User: The target is the core-binding domain of the tyrosine recombinase XerD from Rhizobium meliloti: DMSAAYVEAFLEMMSAERGAAANTLQSYERDLEDARSFLRSRGTGLTDASADDLRSYLSHLAGQGFKASSQARRLSALRQFYKFLY

The starting design is a 92-residue minibinder: DELLGLIEALERQNEEVDNAPDTPEGRETLQSAIDEFGLPYNPTYVPDNLENFLDPETGELLPDADFEEAVEGFRAENEFIISDLREREAAQ

The predicted pose of the binder on its target:
């Protein structure tokens, strides 16, 4: 599973190139690791996830009681990560 | 659809916080909004734009925090997310 290495590279980019502070980096790391764990439990890697896989993740968050603002933040974190990769 | 619903929820949250007075009730409104980003997995979430206004151990708004500046910090966090999601919506 190469996802952890890509997450680390993303966080390094955010710190060095965009100047993200420690709390922002921690939030991205937690958000991405939570998504990675969910996707791995369904047999998918974070870097291989489809749009349908991500919709399933958001549905999962809603079922867990996450508010819209938390869902939005996590979706934005994933979008920033994928923009970094591709 | 789903994306517009999330954007609208964040915009409503901004309005609620912007209209909140500097009273115990208004401070509770801001605190609830901050907590929503991290609950249930990160109850001590401290965003960068709010770092000077929150207790780093509890994530709670400090009693003597400048409320208007804290509201502006929250708005900055929320507007980044809104902007990102609007970019995705426009690209469809």
């Amino acid at each position: 599973d190469m996802s952890a290495a890509y997450v680390e590279a993303f966080l390094e980019m955010m710190s060095a190139e965009r100047g993200a502070a420690a709390n922002t980096l921690q939030s991205y790391e937690r958000d991405l690791e939570d998504a990675r764990s969910f996707l791995r439990s369904r047999g998918t890697g974070l870097t291989d996830a489809s749009a349908d896989d991500l919709r399933s993740y958001l549905s999962h968050l809603a079922g867990q009681g996450f508010k819209a603002s938390s869902q939005a933040r996590r979706l934005s974190a994933l979008r920033q990560f994928y923009k970094f990769l591709y | 659809d789903e994306l517009l619903g999330l954007i609208e929820a964040l915009e409503r949250q901004n309005e609620e916080v912007d209209n909140a007075p500097d009273t115990p009730e208004g401070r509770e409104t801001l605190q609830s909004a901050i907590d929503e980003f991290g609950l249930p997995y990160n109850p001590t979430y401290v965003p960068d734009n709010l770092e000077n206004f929150l207790d780093p151990e509890t994530g709670e708004l400090l009693p003597d925090a400048d409320f208007e500046e804290a509201v502006e910090g929250f708005r900055a966090e929320n507007e980044f997310i809104i902007s990102d999601l609007r970019e995705r919506e426009a690209a469809q």

Where do they meet?

Model: Binder Leu6, Leu10, Ile81 and Leu85 gather around target Ala72. Binder Glu36 meets target Lys67 and Ser69, while the binder's third helix faces target Arg79 and Lys83. All structures and changes in binding described here are computed, not measured.

User: What do binder mutations Leu6Phe and Glu36Phe do?

Model: Predicted binding is greatly reduced. Leu6, in helix 1, originally rests on target Ala68 and Ala72, and Glu36, in helix 2, hydrogen-bonds to target Ser69. The rings may be too bulky, but the variant cannot be placed reliably.

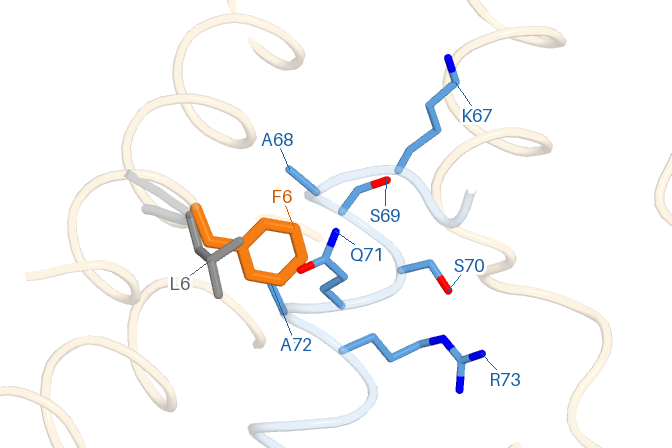
Leu6Phe is overlaid on the earlier pose near target Ala68 and Ala72, with the old side chain gray, the new orange and the target's residues blue. Each close-up shows one of several predicted models, with close polar atoms joined by dashes; a bond that most other predictions lack is treated as absent in the text.

User: And Glu87Asp, in helix 3?

Model: It is predicted to be harmless, though it is not kept. The shorter acid loses a salt bridge to target Lys83 and only grazes Arg79, suggesting that bridge is dispensable.

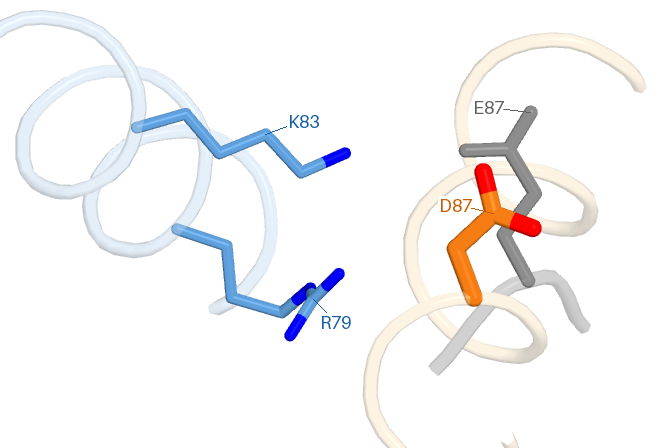
Glu87Asp is shown with target Arg79 and Lys83.

User: What about Glu36His with Glu51Asp?

Model: The modelled interface deteriorates sharply, leaving no dependable pose. Loop residue Glu51 starts with little contact, at target Asn23, so replacing the better-connected Glu36 is the likelier cause, though unproven.

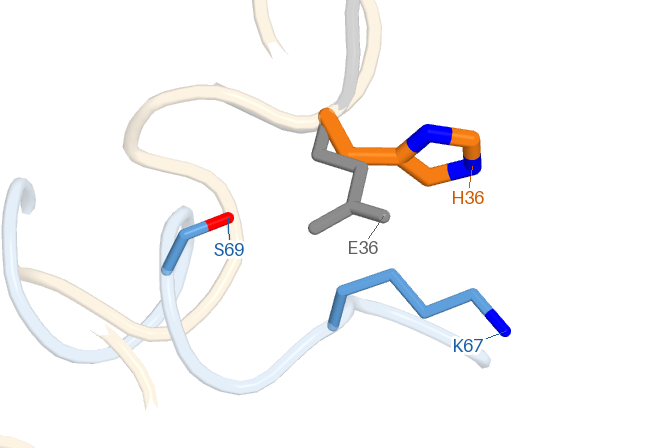
Glu36His is overlaid on the earlier pose beside target Lys67 and Ser69.

User: How do Phe80Ile and Arg88Leu fare?

Model: Predicted binding is improved, making this the current lead. In helix 3, Arg88 puts a positive charge beside target Arg79; leucine removes it and lies against target Leu75 and Arg79. Ile80 gives up phenylalanine's faint contacts.

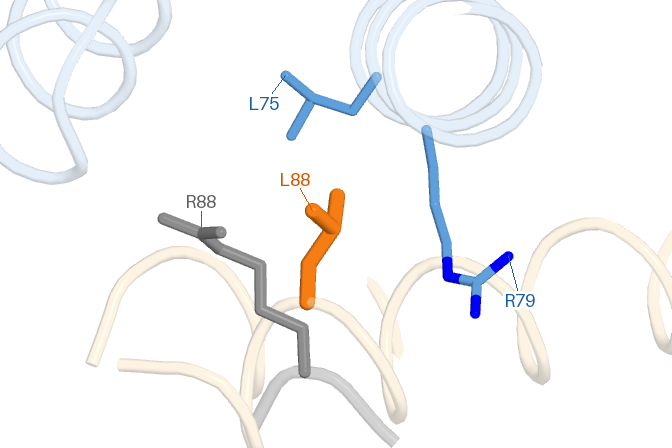
Arg88Leu is shown near target Leu75 and Arg79, with the old binder superimposed on the new pose.

User: What about Glu36Tyr with Asp84Leu?

Model: The pair is predicted to be very harmful. No trustworthy pose emerges, but leucine cannot make the hydrogen bonds from Asp84 to target Ser76 and Gln80, and Glu36's bond to target Ser69 is also at risk.

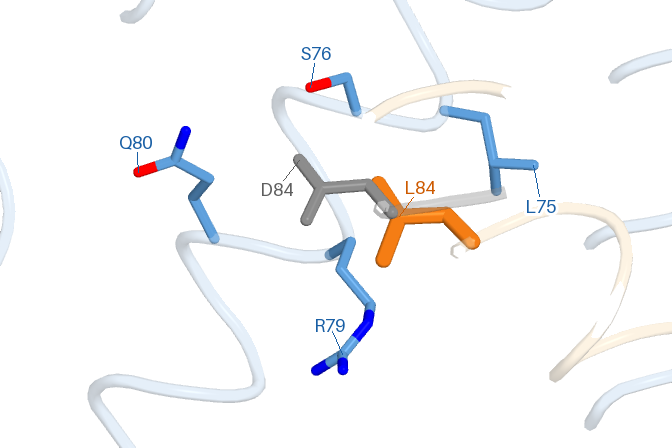
Asp84Leu is shown with target Ser76, Arg79 and Gln80.

User: And Ile80Phe?

Model: The modelled interface improves, and this becomes the current lead. The pose shifts, and the restored ring leans on target Gln80, where isoleucine has no lasting contact. Only Arg88Leu now differs from the start, so it accounts for the earlier gain, plausibly through nonpolar packing and less repulsion.

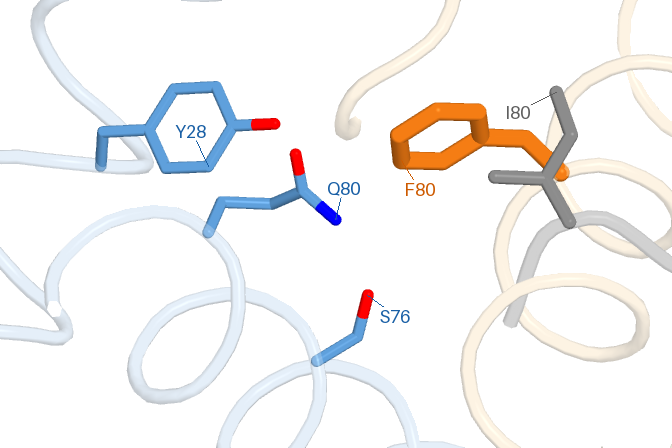
Ile80Phe is shown with target Tyr28, Ser76 and Gln80.

User: What does Thr44Ser do in the loop?

Model: Predicted binding is reduced. The binder shifts, but neither side chain touches the target consistently, so the contacts leave this unexplained.

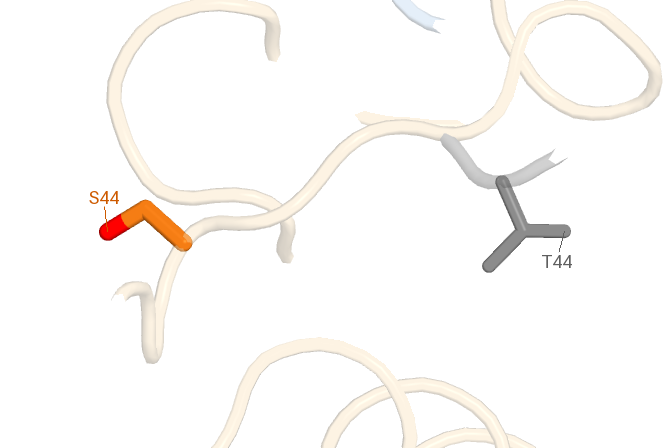
Thr44Ser is shown with the old binder superimposed on the new pose and no target residue nearby.

User: And Glu36Thr with Tyr45Phe?

Model: This trial is predicted to be harmful. Thr36 loses glutamate's contact with target Lys67 and hydrogen bond to Ser69. In the loop, Phe45 gains contact with target Ser27, apparently without compensating.

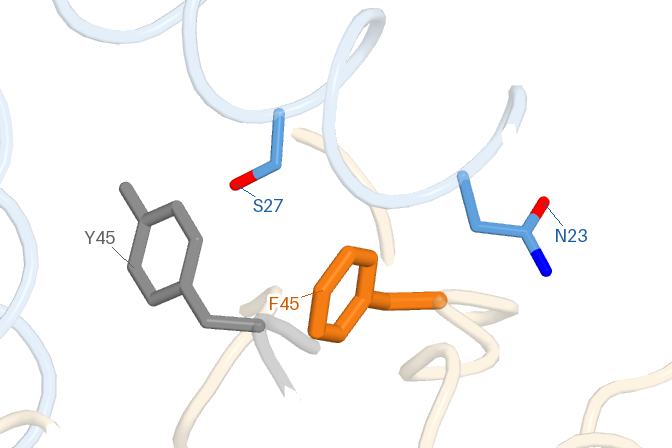
Tyr45Phe is shown near target Asn23 and Ser27, with the old binder superimposed on the new pose.

User: What about Leu85Tyr?

Model: Predicted binding is severely reduced. Leu85, in helix 3, fits against target Ala72 and Leu75. A larger ring with a polar tip probably cannot fit there, although there is no reliable pose to confirm it.

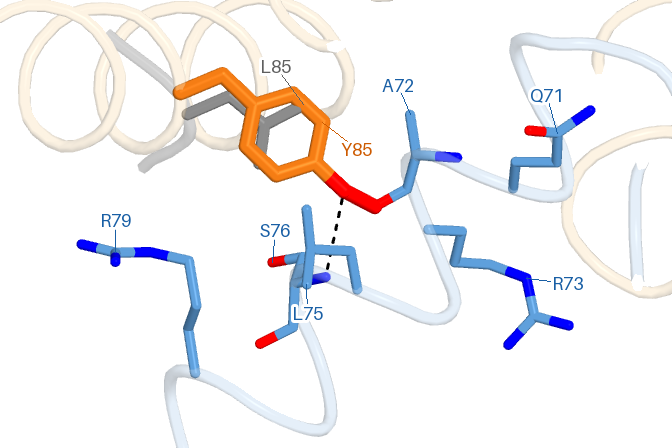
Leu85Tyr is shown with target Ala72, Leu75 and Ser76.

User: And Asp84His?

Model: Predicted binding is essentially unchanged, and the current lead stays. Histidine loses the salt bridges to target Arg79 and Lys83 but keeps the Ser76 hydrogen bond and lies against Arg79 and Gln80. With the pose adjusting, a negative charge seems optional here.

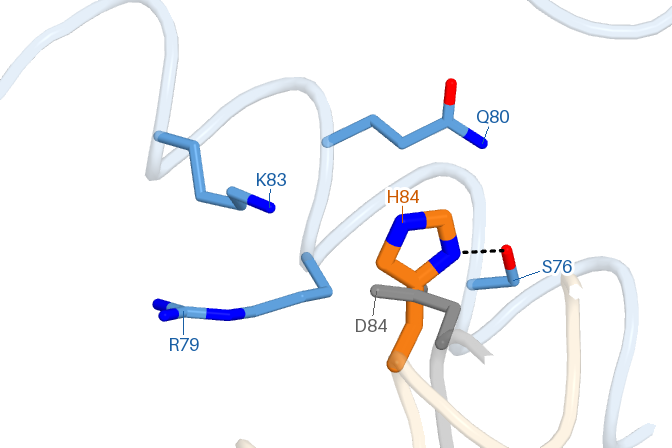
Asp84His is shown with target Ser76, Arg79, Gln80 and Lys83.

User: What if Asp84His comes with Leu88Asp?

Model: The modelled interface deteriorates badly. Asp88 forms a salt bridge with target Arg79 but abandons Leu75, and binder His84 no longer bonds to target Ser76. Since Asp84His alone is tolerated, Leu88Asp is implicated: nonpolar packing seems worth more there than an opposite charge.

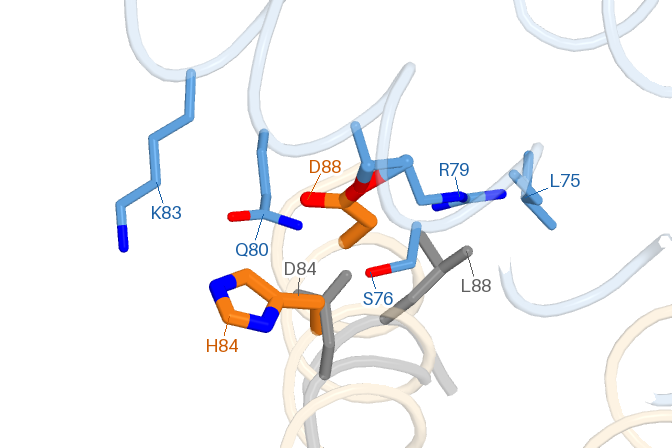
Asp84His and Leu88Asp are shown with target Leu75, Ser76, Arg79 and Gln80.

User: How about Thr44Ser with Phe80Leu?

Model: Together they are predicted to be harmful. Ser44 merely brushes target Asn23, and Leu80 loses the ring's contact with target Gln80. Thr44Ser is unfavorable alone, so leucine's share is uncertain.

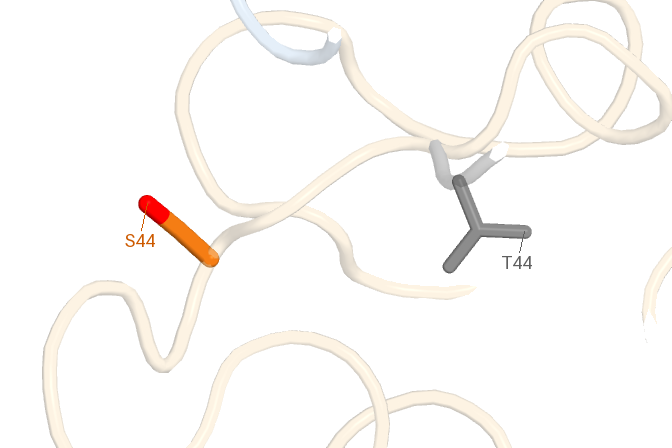
Thr44Ser appears with the old binder laid over the new pose and no target residue within range.

User: And Glu36Ile?

Model: Predicted binding is reduced. Isoleucine still touches target Lys67 but cannot complement its charge or hydrogen-bond to Ser69, suggesting that packing alone is insufficient.

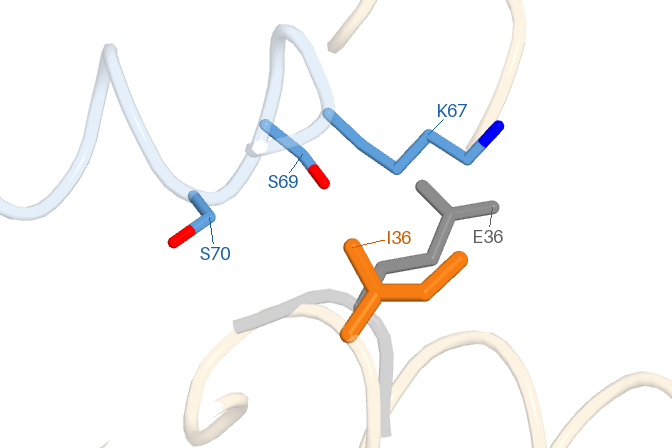
Glu36Ile is shown with target Lys67, Ser69 and Ser70.

User: What do Glu87Leu and Leu88Tyr do?

Model: The modelled interface deteriorates. Leu87 forfeits salt bridges to target Arg79 and Lys83, while Tyr88 retains contact with target Leu75 and Arg79. Either lost charge or added bulk could be responsible.

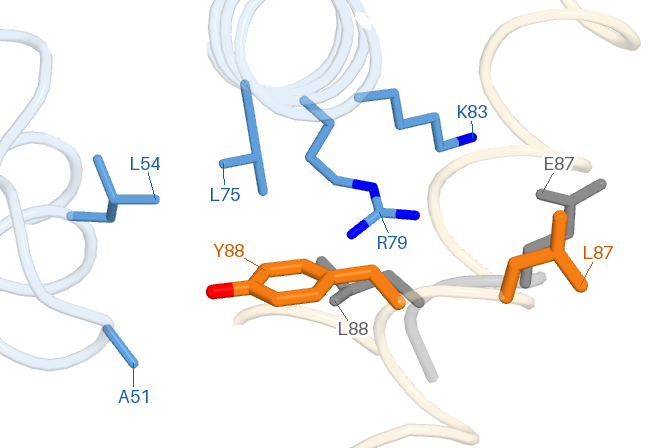
Glu87Leu and Leu88Tyr are shown with target Leu75, Arg79 and Lys83.

User: And Leu3Lys with Glu36Asn?

Model: Predicted binding is strongly reduced. Lys3, in helix 1, makes fuller contact with target Leu75, a poor partner for a charge. Asn36 reaches target Lys67 but loses the Ser69 hydrogen bond. This trial cannot separate the two effects.

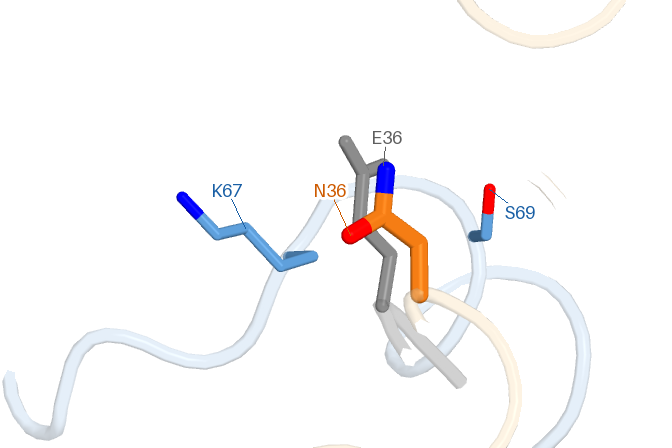
Glu36Asn is shown with target Lys67 and Ser69.

User: What about Tyr45Gln with Asp84Ala?

Model: They are predicted to be very harmful, and no credible pose results. Tyr45 has no stable target contact in the current lead, whereas Asp84 bonds to target Ser76, Arg79, Gln80 and Lys83. Alanine's lack of reach and polarity is a plausible cause, though it is not tested alone.

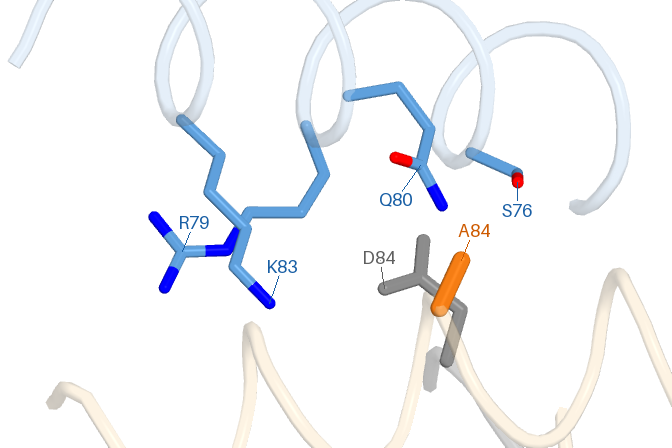
Asp84Ala is shown with target Ser76, Arg79, Gln80 and Lys83.

User: And Leu39Asp with Tyr41Glu?

Model: Predicted binding is greatly improved, and this becomes the current lead. Both loop positions previously make little or no contact. Asp39 now forms salt bridges with target Arg73 and Arg74, hydrogen-bonds to Ser70 and rests on Phe66. Binder Glu41 also pairs with target Arg74, despite lying near the target's acidic Asp34.

The pose shifts, and binder Glu36 exchanges its bond to target Ser69 for a backbone-to-backbone bond with Ser70. Matching the arginines' charge probably drives the gain, though neither mutation is isolated.

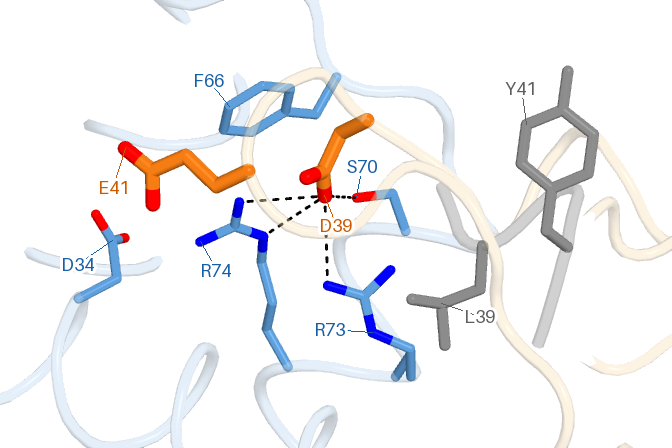
Leu39Asp and Tyr41Glu are shown near target Asp34, Phe66, Ser70, Arg73 and Arg74, with the old binder superimposed on the new pose.

User: Which design is best overall?

Model: The one carrying Leu39Asp, Tyr41Glu and Arg88Leu, with a confidently modelled interface and predicted binding far above the start: DELLGLIEALERQNEEVDNAPDTPEGRETLQSAIDEFGDPENPTYVPDNLENFLDPETGELLPDADFEEAVEGFRAENEFIISDLRELEAAQ

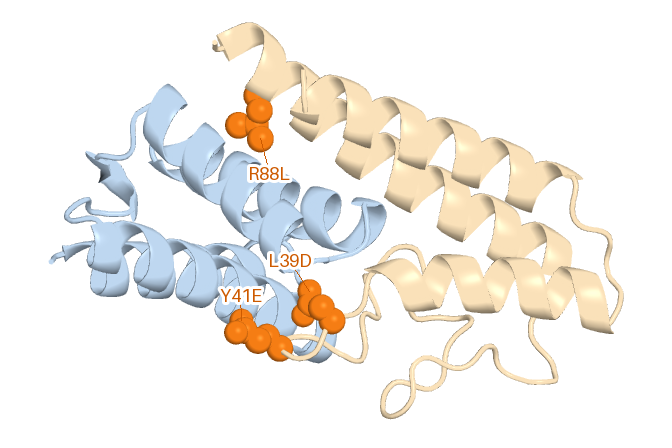
The whole final complex shows the target in pale blue and the binder in pale orange, with side chains that differ from the start as orange spheres.

User: What does this target want from a binder?

Model: The predictions favor acids at binder positions 39 and 41, facing target Arg73 and Arg74, and leucines at 85 and 88, against the target's nonpolar patch around Leu75. They prefer phenylalanine at binder position 80, glutamate at 36 and threonine at 44, the last for unclear reasons. Position 84 appears to need a side chain that hydrogen-bonds to target Ser76, either aspartate or histidine, while 87 accepts either acid.

They disfavor tyrosine at 85 and a charge of either sign at 88. Every variant replacing Glu36 or making position 84 nonpolar also fares worse, although most carry a second mutation. Added negative charge seems to pay where a loosely engaged loop can reach the target's arginines, but not where it displaces nonpolar packing.